Recognition of LolA by a 68-residue minibinder

The surface covered by this binder was built from β-strands and their adjoining loops, with aromatic and aliphatic side chains lying among charged ones. It belonged to LolA, the outer membrane lipoprotein carrier protein of Pseudoalteromonas. All structures and effects described here were computed, and none was confirmed by experiment.

Target sequence: MTKWLSGLMMLCSFMAAAQQGQFEQHKHFAGFDNAFVSTGSYRLTAQQLWWHTQTPIENVLRIDSEGVFERQGEDQFVKQAQSGAYSSLLQALLQQDPQQLAQFFISEPVTQPERIAAKPWSCLKLLAQSQELKSLFTHLISCQDNQQQVRFIGLYERKGTRTEIILTPNGATQ

Starting binder sequence: MSLFTIFDPFFDPSRFDRVELVEDDDGRVYFRFYRDGGSAVIELKVNPDYVDNPEDYLELFQEIIRRR

Computed backbone of the complex, before any changes:
Amino acid sequence: MTKWLSGLMMLCSFMAAAQQGQFEQHKHFAGFDNAFVSTGSYRLTAQQLWWHTQTPIENVLRIDSEGVFERQGEDQFVKQAQSGAYSSLLQALLQQDPQQLAQFFISEPVTQPERIAAKPWSCLKLLAQSQELKSLFTHLISCQDNQQQVRFIGLYERKGTRTEIILTPNGATQ
Amino acid sequence: MSLFTIFDPFFDPSRFDRVELVEDDDGRVYFRFYRDGGSAVIELKVNPDYVDNPEDYLELFQEIIRRR
């Protein structure tokens, strides 16, 4: 009878786990030939995304249900304007929670973008459902490895700016 | 084209202290962004097929930096 209590504790281990790792972000602005490249670390919990850029200029973003906050001083975070929808979008993209993704997107399988063409990752093309997001993006792409960890996020704007993010979760293999 | 996509939460020109529009010896045109005290520089290379008036962008970037 006592051995089944251990089994109940194992069922609780299916709760969402925190994810952290390194990122490399390539932002190609419309009208420019080269990417603005930034690198750093991230940490995702159920309630927050911490985005710590280390190069080229250090900054810290905290992204939660209230918006995007930038660290201005040692203990000061300032809410960025026009940041409310970005927090939910970024959390949904990183977690790939089916309920959150279906709130914003219709999805279909797609081949890997050129930047990750050599990677053995499975990609979804995401089409926004709201007119607000449709007016900003042609589509998004999210790719997972064989351990179902998010390894790539692509944001493709109607005006031609694209943002491509490669993620290396801690402990991930190639 | 609109520049508002440059001002998203992951890139903000107001984090820099100075911007220059620079032409190299091959006629390529760049925006160079600087941080105060100096050596940290990023460059955005202008594509002339899509940007006819880079000076308009320079004025915009300078205004954003000035107003911070």

At the outset, the binder's Phe10 and Phe11 rested on hydrophobic residues of the target's strands and a neighbouring loop, while its third strand ran alongside the target loop from Gly31 to Asn34. Each candidate was made from, and compared with, the best design so far, called the template. All mutations were in the binder.

The first candidate carried Gln62Arg, in the second helix, where the glutamine had no steady contact with LolA. Predicted affinity decreased sharply. The candidate could not be placed on the target with confidence, and the contacts offered no explanation.

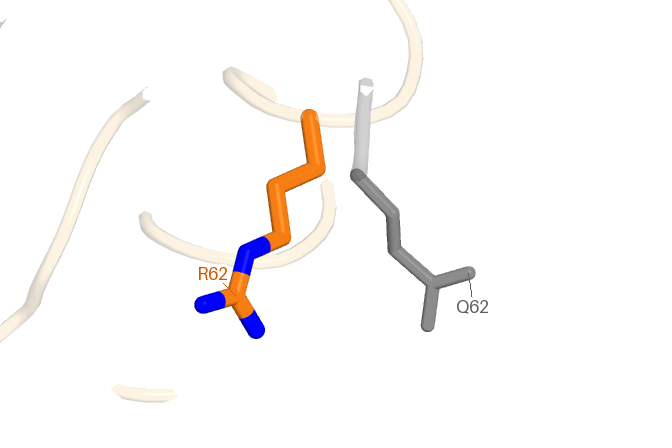
Gln62Arg, with the old side chain gray and the new one orange; target residues, blue in these close-ups, are here too distant to be drawn. These views use one predicted model apiece and draw its polar contacts as dashes; some don't hold up in repeat predictions, and the text doesn't count them.

The next candidate combined Phe10Leu + Glu43Pro + Leu44Phe + Asn47Ala. Phe10 had packed against the target's Trp51, Leu61 and Ile63, and Leu44 against its Phe32. Glu43 had made a backbone hydrogen bond to the target's Asn34, and Asn47 had bonded to its Gly31 and Asp33. A large decrease in predicted affinity followed, with no reliable binding mode. Both hydrophobic packing and the third strand may have suffered, but the mutations' separate effects could not be distinguished.

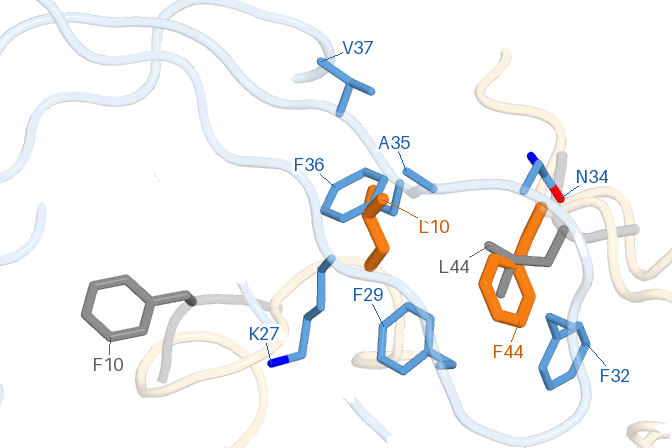
Phe10Leu and Leu44Phe, overlaid on the template's pose, with target Lys27, Phe29, Phe32 and Phe36.

Phe16Met altered a loop residue that lay against the target's Ile57. Predicted affinity decreased steeply, and the complex became uncertain. Flexible methionine may have been unable to support the loop or cover Ile57 as the rigid ring had.

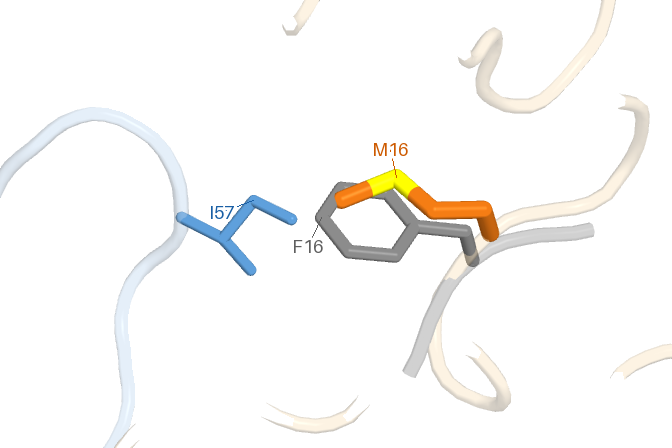
Phe16Met with target Ile57.

Asp12Leu replaced an aspartate in the same loop that sat close to the like charge of the target's Glu70. Predicted affinity increased, and the candidate became the template. Leu12 packed against the target's Thr53 and Asn59, and the binder shifted, bringing its Phe4 onto the target's Tyr86 and adding hydrogen bonds to the target's Glu157 and Gln25. Exchanging repulsion for nonpolar packing was the likely benefit.

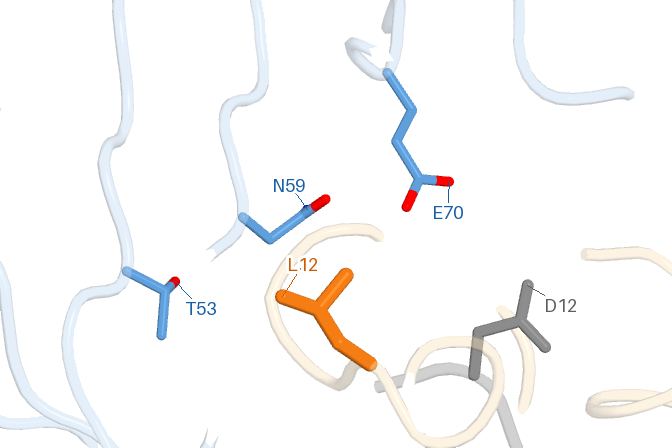
Asp12Leu with target Thr53, Asn59 and Glu70.

Lys45Pro fell in the third strand, where the lysine paired its backbone with the target's Asp33, formed a salt bridge with that residue and made a backbone hydrogen bond to the target's Asn34. The decrease in predicted affinity was large, and no dependable complex emerged. Proline lacks both an amide hydrogen and a positive charge, and it fits poorly in strands, so it probably disrupted this pairing.

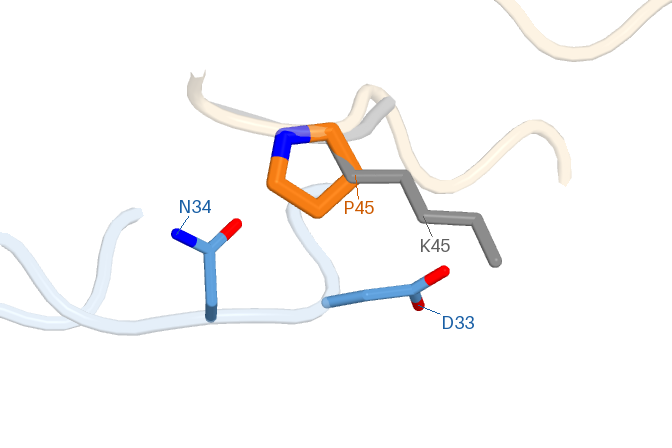
Lys45Pro, overlaid on the template's pose, with target Asp33 and Asn34.

Leu44Phe was then examined alone, at a position where the leucine now nestled among the target's Phe29, Phe32 and Phe36. Predicted affinity decreased greatly, leaving the binder without a credible placement. This aromatic cluster apparently had room for leucine but not for another ring, which may also have contributed to the earlier combined result.

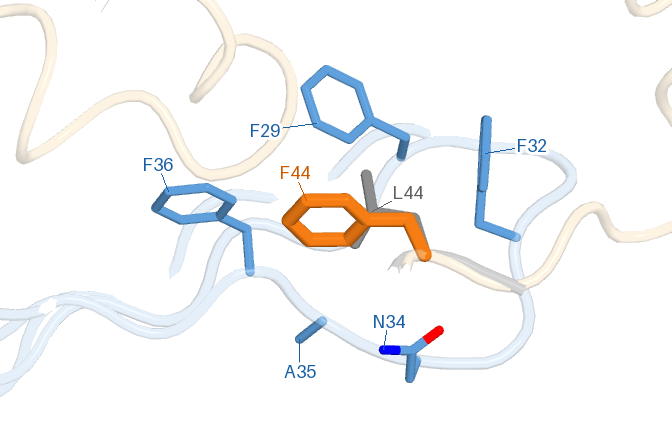
Leu44Phe, overlaid on the template's pose, with target Phe29, Phe32 and Phe36.

Ile42Val shortened another residue of the third strand, one that packed against the target's Phe36. An increase in predicted affinity made this the new template. Val42 kept that contact and also met the target's Pro56. Losing a methyl group may have let the strand settle closer while retaining the β-branching that suits strands.

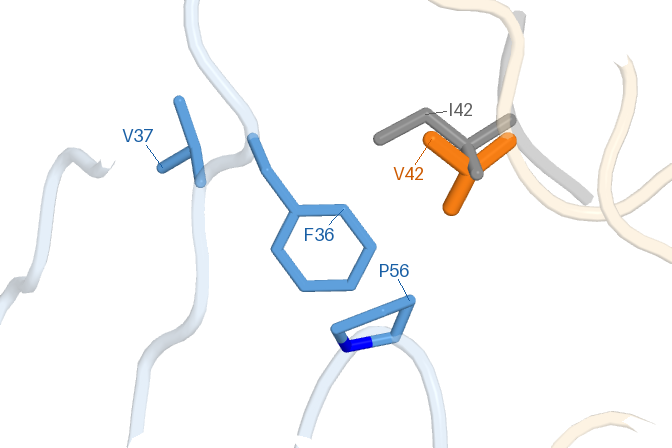
Ile42Val with target Phe36, Val37 and Pro56.

Arg15Leu removed a loop arginine that lay on the target's Ile57 and Asn59 and formed a salt bridge with its Glu70. Predicted affinity was essentially unchanged, and the template stood. Leu15 kept only the Asn59 contact, suggesting that the salt bridge contributed little in this pose.

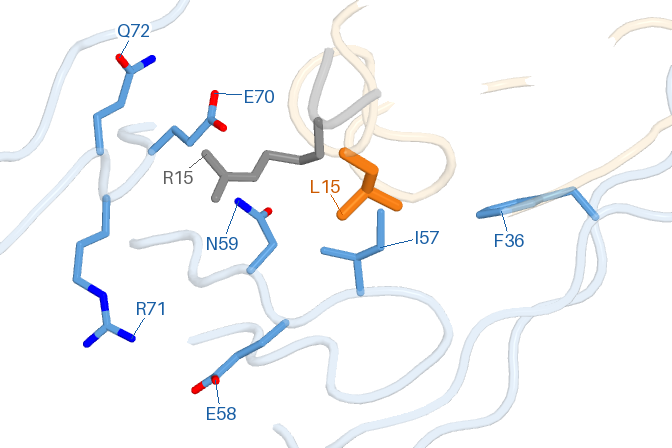
Arg15Leu with target Ile57, Glu58, Asn59 and Glu70.

Pro9Leu changed a loop proline that touched the target's Leu90. Predicted affinity held about level, so the proline stayed. Leu9 lay against the target's Gln80 instead. The binder's Leu3, Ile6 and Phe7 gained contacts while its Phe4 and Phe11 lost some, and these exchanges may have cancelled out.

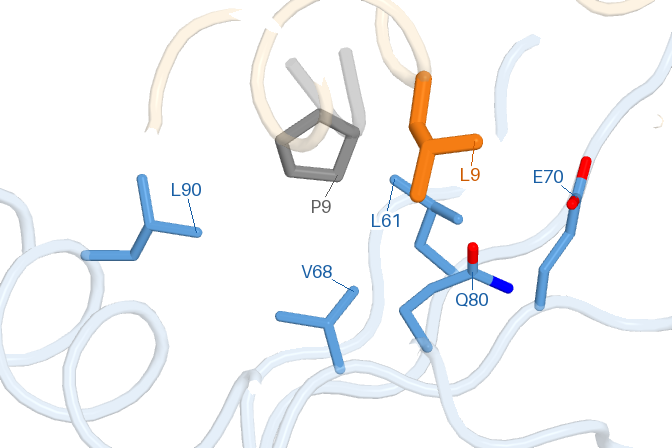
Pro9Leu with target Leu61, Val68, Gln80 and Leu90.

Tyr57Ile affected the second helix, where the tyrosine packed on the target's Phe32 and hydrogen-bonded to the backbone of its Ala30. There was no appreciable change in predicted affinity, and the mutation was not retained. The isoleucine still reached Phe32, although the hydrogen bond was gone and the binder's Phe61 left the target's Phe29. Nonpolar cover for Phe32 seemed sufficient here.

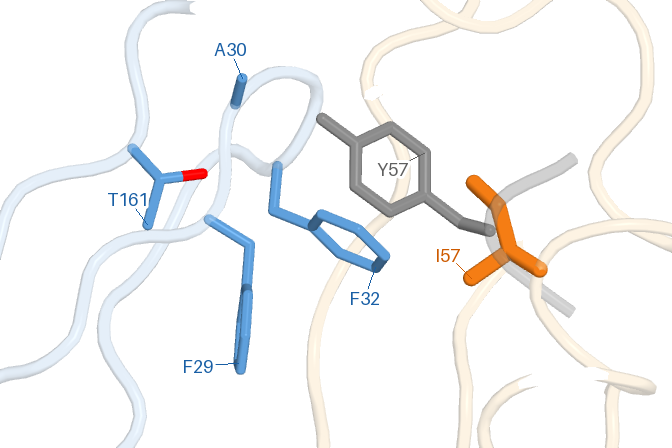
Tyr57Ile with target Phe29, Ala30 and Phe32.

Another candidate combined Phe4Tyr + Arg35Val + Ala40Ile + Val46Leu. In the first helix, Phe4 had touched the target's Tyr86 and Phe137. In the strands, Arg35 had touched the target's Ile57 and Val46 its Phe32, while Ala40 had no steady partner. Predicted affinity increased, and all four mutations entered the template. Val35 and Leu46 kept their predecessors' partners, whereas Tyr4 and Ile40 made no lasting contact. The binder shifted, with its Phe10 gaining the target's Leu61 and its Phe11 exchanging the target's Phe29 for Gln25. More hydrophobic strands may have improved the fit, but no single mutation could be credited.

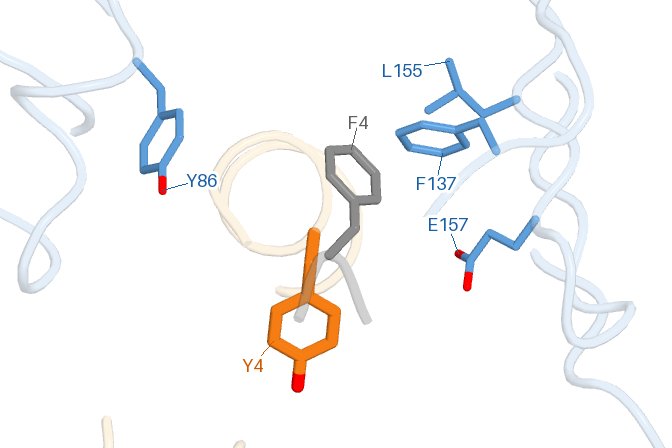
Phe4Tyr with target Tyr86, Phe137, Leu155 and Glu157.

Ser2Met lay near the amino terminus, where the serine by then had no steady target contact. Predicted affinity stayed much the same, and the template was kept. Met2 found no partner either, which probably explained the neutral result despite a shift in pose.

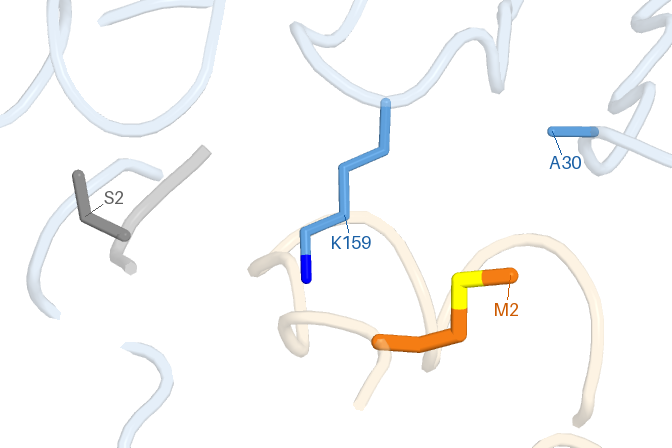
Ser2Met, with the template overlaid on the candidate's pose, and target Ala30 and Lys159.

Phe7Gly removed a side chain of the first helix that packed against the target's Leu155. Predicted affinity increased, and the glycine was carried forward. Gly7 only grazed the target's Gln82, Ser83 and Tyr86, but the binder moved. Its Tyr4 reached the target's Leu136, and its Thr5 packed on the target's Phe29 and hydrogen-bonded to Glu157, while its Pro9 and Phe11 gave up some contacts. The bulky ring may have kept neighbouring residues from seating well.

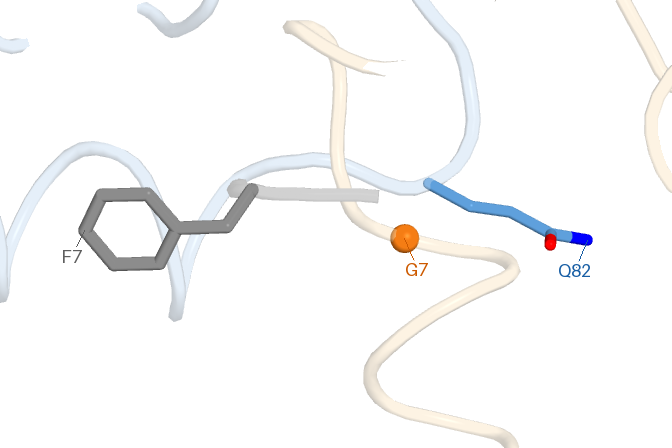
Phe7Gly, with the template overlaid on the candidate's pose, and target Gln82.

Tyr4Ile replaced a ring that now lay against the target's Tyr86, Leu136, Phe137 and Glu157. Predicted affinity scarcely moved, and the tyrosine remained. Ile4 had no steady partner and the binder's Thr5 lost its hydrogen bond, but the binder's Arg28 and Asn47 gained polar contacts with the target's Asp33. These may have compensated, and the ring's contacts appeared dispensable.

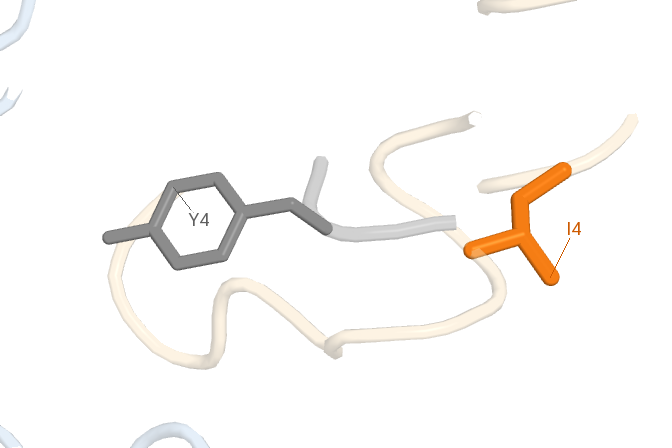
Tyr4Ile, with the template overlaid on the candidate's pose and no target residue near enough to be drawn.

Thr5Ser + Phe10Leu + Arg15Leu + Tyr57Phe formed the next candidate. Thr5 had contacted the target's Phe29 and Glu157, and Phe10 had filled a patch formed by its Trp51, Leu61, Ile63, Tyr86 and Leu90. Arg15 had touched the target's Ile57 and bonded to the backbone of its Glu58, while Tyr57 had touched its Phe29 and Phe32 and bonded to the backbone of its Ala30. Predicted affinity decreased by a wide margin. Leu10 no longer reached Ile63 or Tyr86, Ser5 and Phe57 both left Phe29, and the two bonds to the target backbone vanished. Because single mutations at positions 15 and 57 had been tolerated earlier, underfilling the patch around Phe10 was a plausible cause, though it was never isolated.

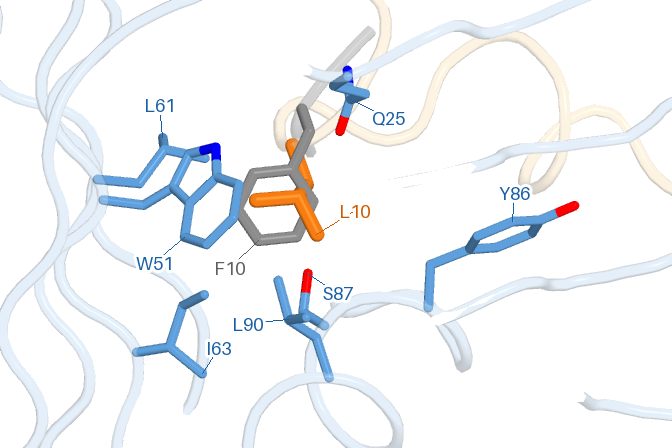
Phe10Leu with target Trp51, Leu61, Ile63, Tyr86 and Leu90.

Arg15Ile changed only the arginine that lay on the target's Ile57 and bonded to the backbone of its Glu58. Predicted affinity decreased markedly. Ile15 packed on the target's Ile57 and Asn59 but could not make the hydrogen bond. The binder shifted, loosening the packing of its Tyr4, Thr5 and Phe10 and bringing its Asp8 near the like charge of the target's Glu157. Since leucine had been tolerated in an earlier template, either β-branching suited this loop poorly or the arginine had become more important in the newer pose.

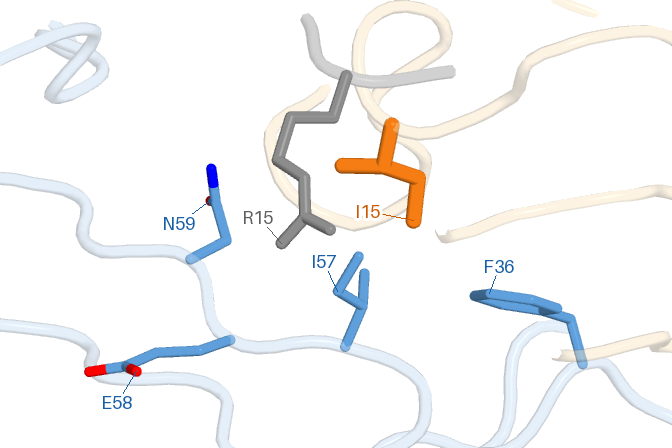
Arg15Ile with target Phe36, Ile57, Glu58 and Asn59.

The best design was therefore the template that carried Phe4Tyr + Phe7Gly + Asp12Leu + Arg35Val + Ala40Ile + Ile42Val + Val46Leu. Its predicted affinity was far higher than that of the starting binder, and its interface was modelled with confidence.

Final binder sequence: MSLYTIGDPFFLPSRFDRVELVEDDDGRVYFRFYVDGGSIVVELKLNPDYVDNPEDYLELFQEIIRRR

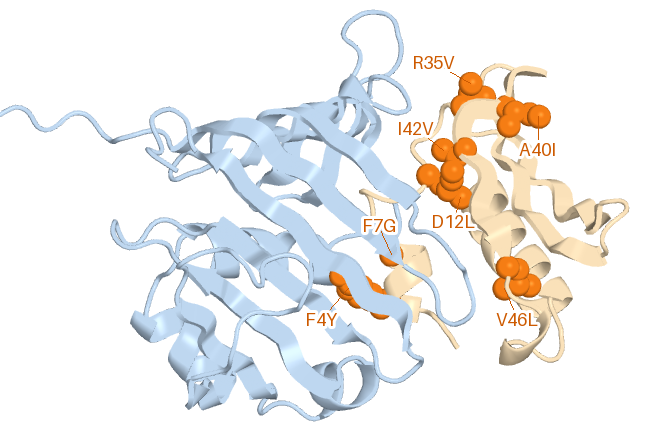
The final complex, with the target pale blue, the binder pale orange and side chains that differ from the start as orange spheres.

Overall, the predictions favored hydrophobic side chains of well-matched size. The binder's Phe10 filled the patch around the target's Trp51, Leu61 and Ile63, and both candidates with leucine there fared badly, although each carried other mutations. The target's Phe29, Phe32 and Phe36 were covered by the binder's Phe11, Leu44, Leu46, Tyr57 and Phe61, with leucine strongly preferred to phenylalanine at position 44. Phenylalanine was favored over methionine at binder position 16, against the target's Ile57, and valine over isoleucine at position 42, against its Phe36 and Pro56.

Among polar features, the predictions favored intact backbone bonding from binder positions 43, 45 and 47 to the target's Gly31–Asn34 loop, and arginine as the safest choice at position 15. They disfavored proline at position 45, isoleucine at 15, a bulky ring in place of glycine at 7 and, for reasons not evident, arginine at 62. At binder position 12 they favored nonpolar leucine over an acid facing the target's Glu70. Positions 2, 4, 9 and 57 each tolerated a different nonpolar side chain with little change in predicted affinity.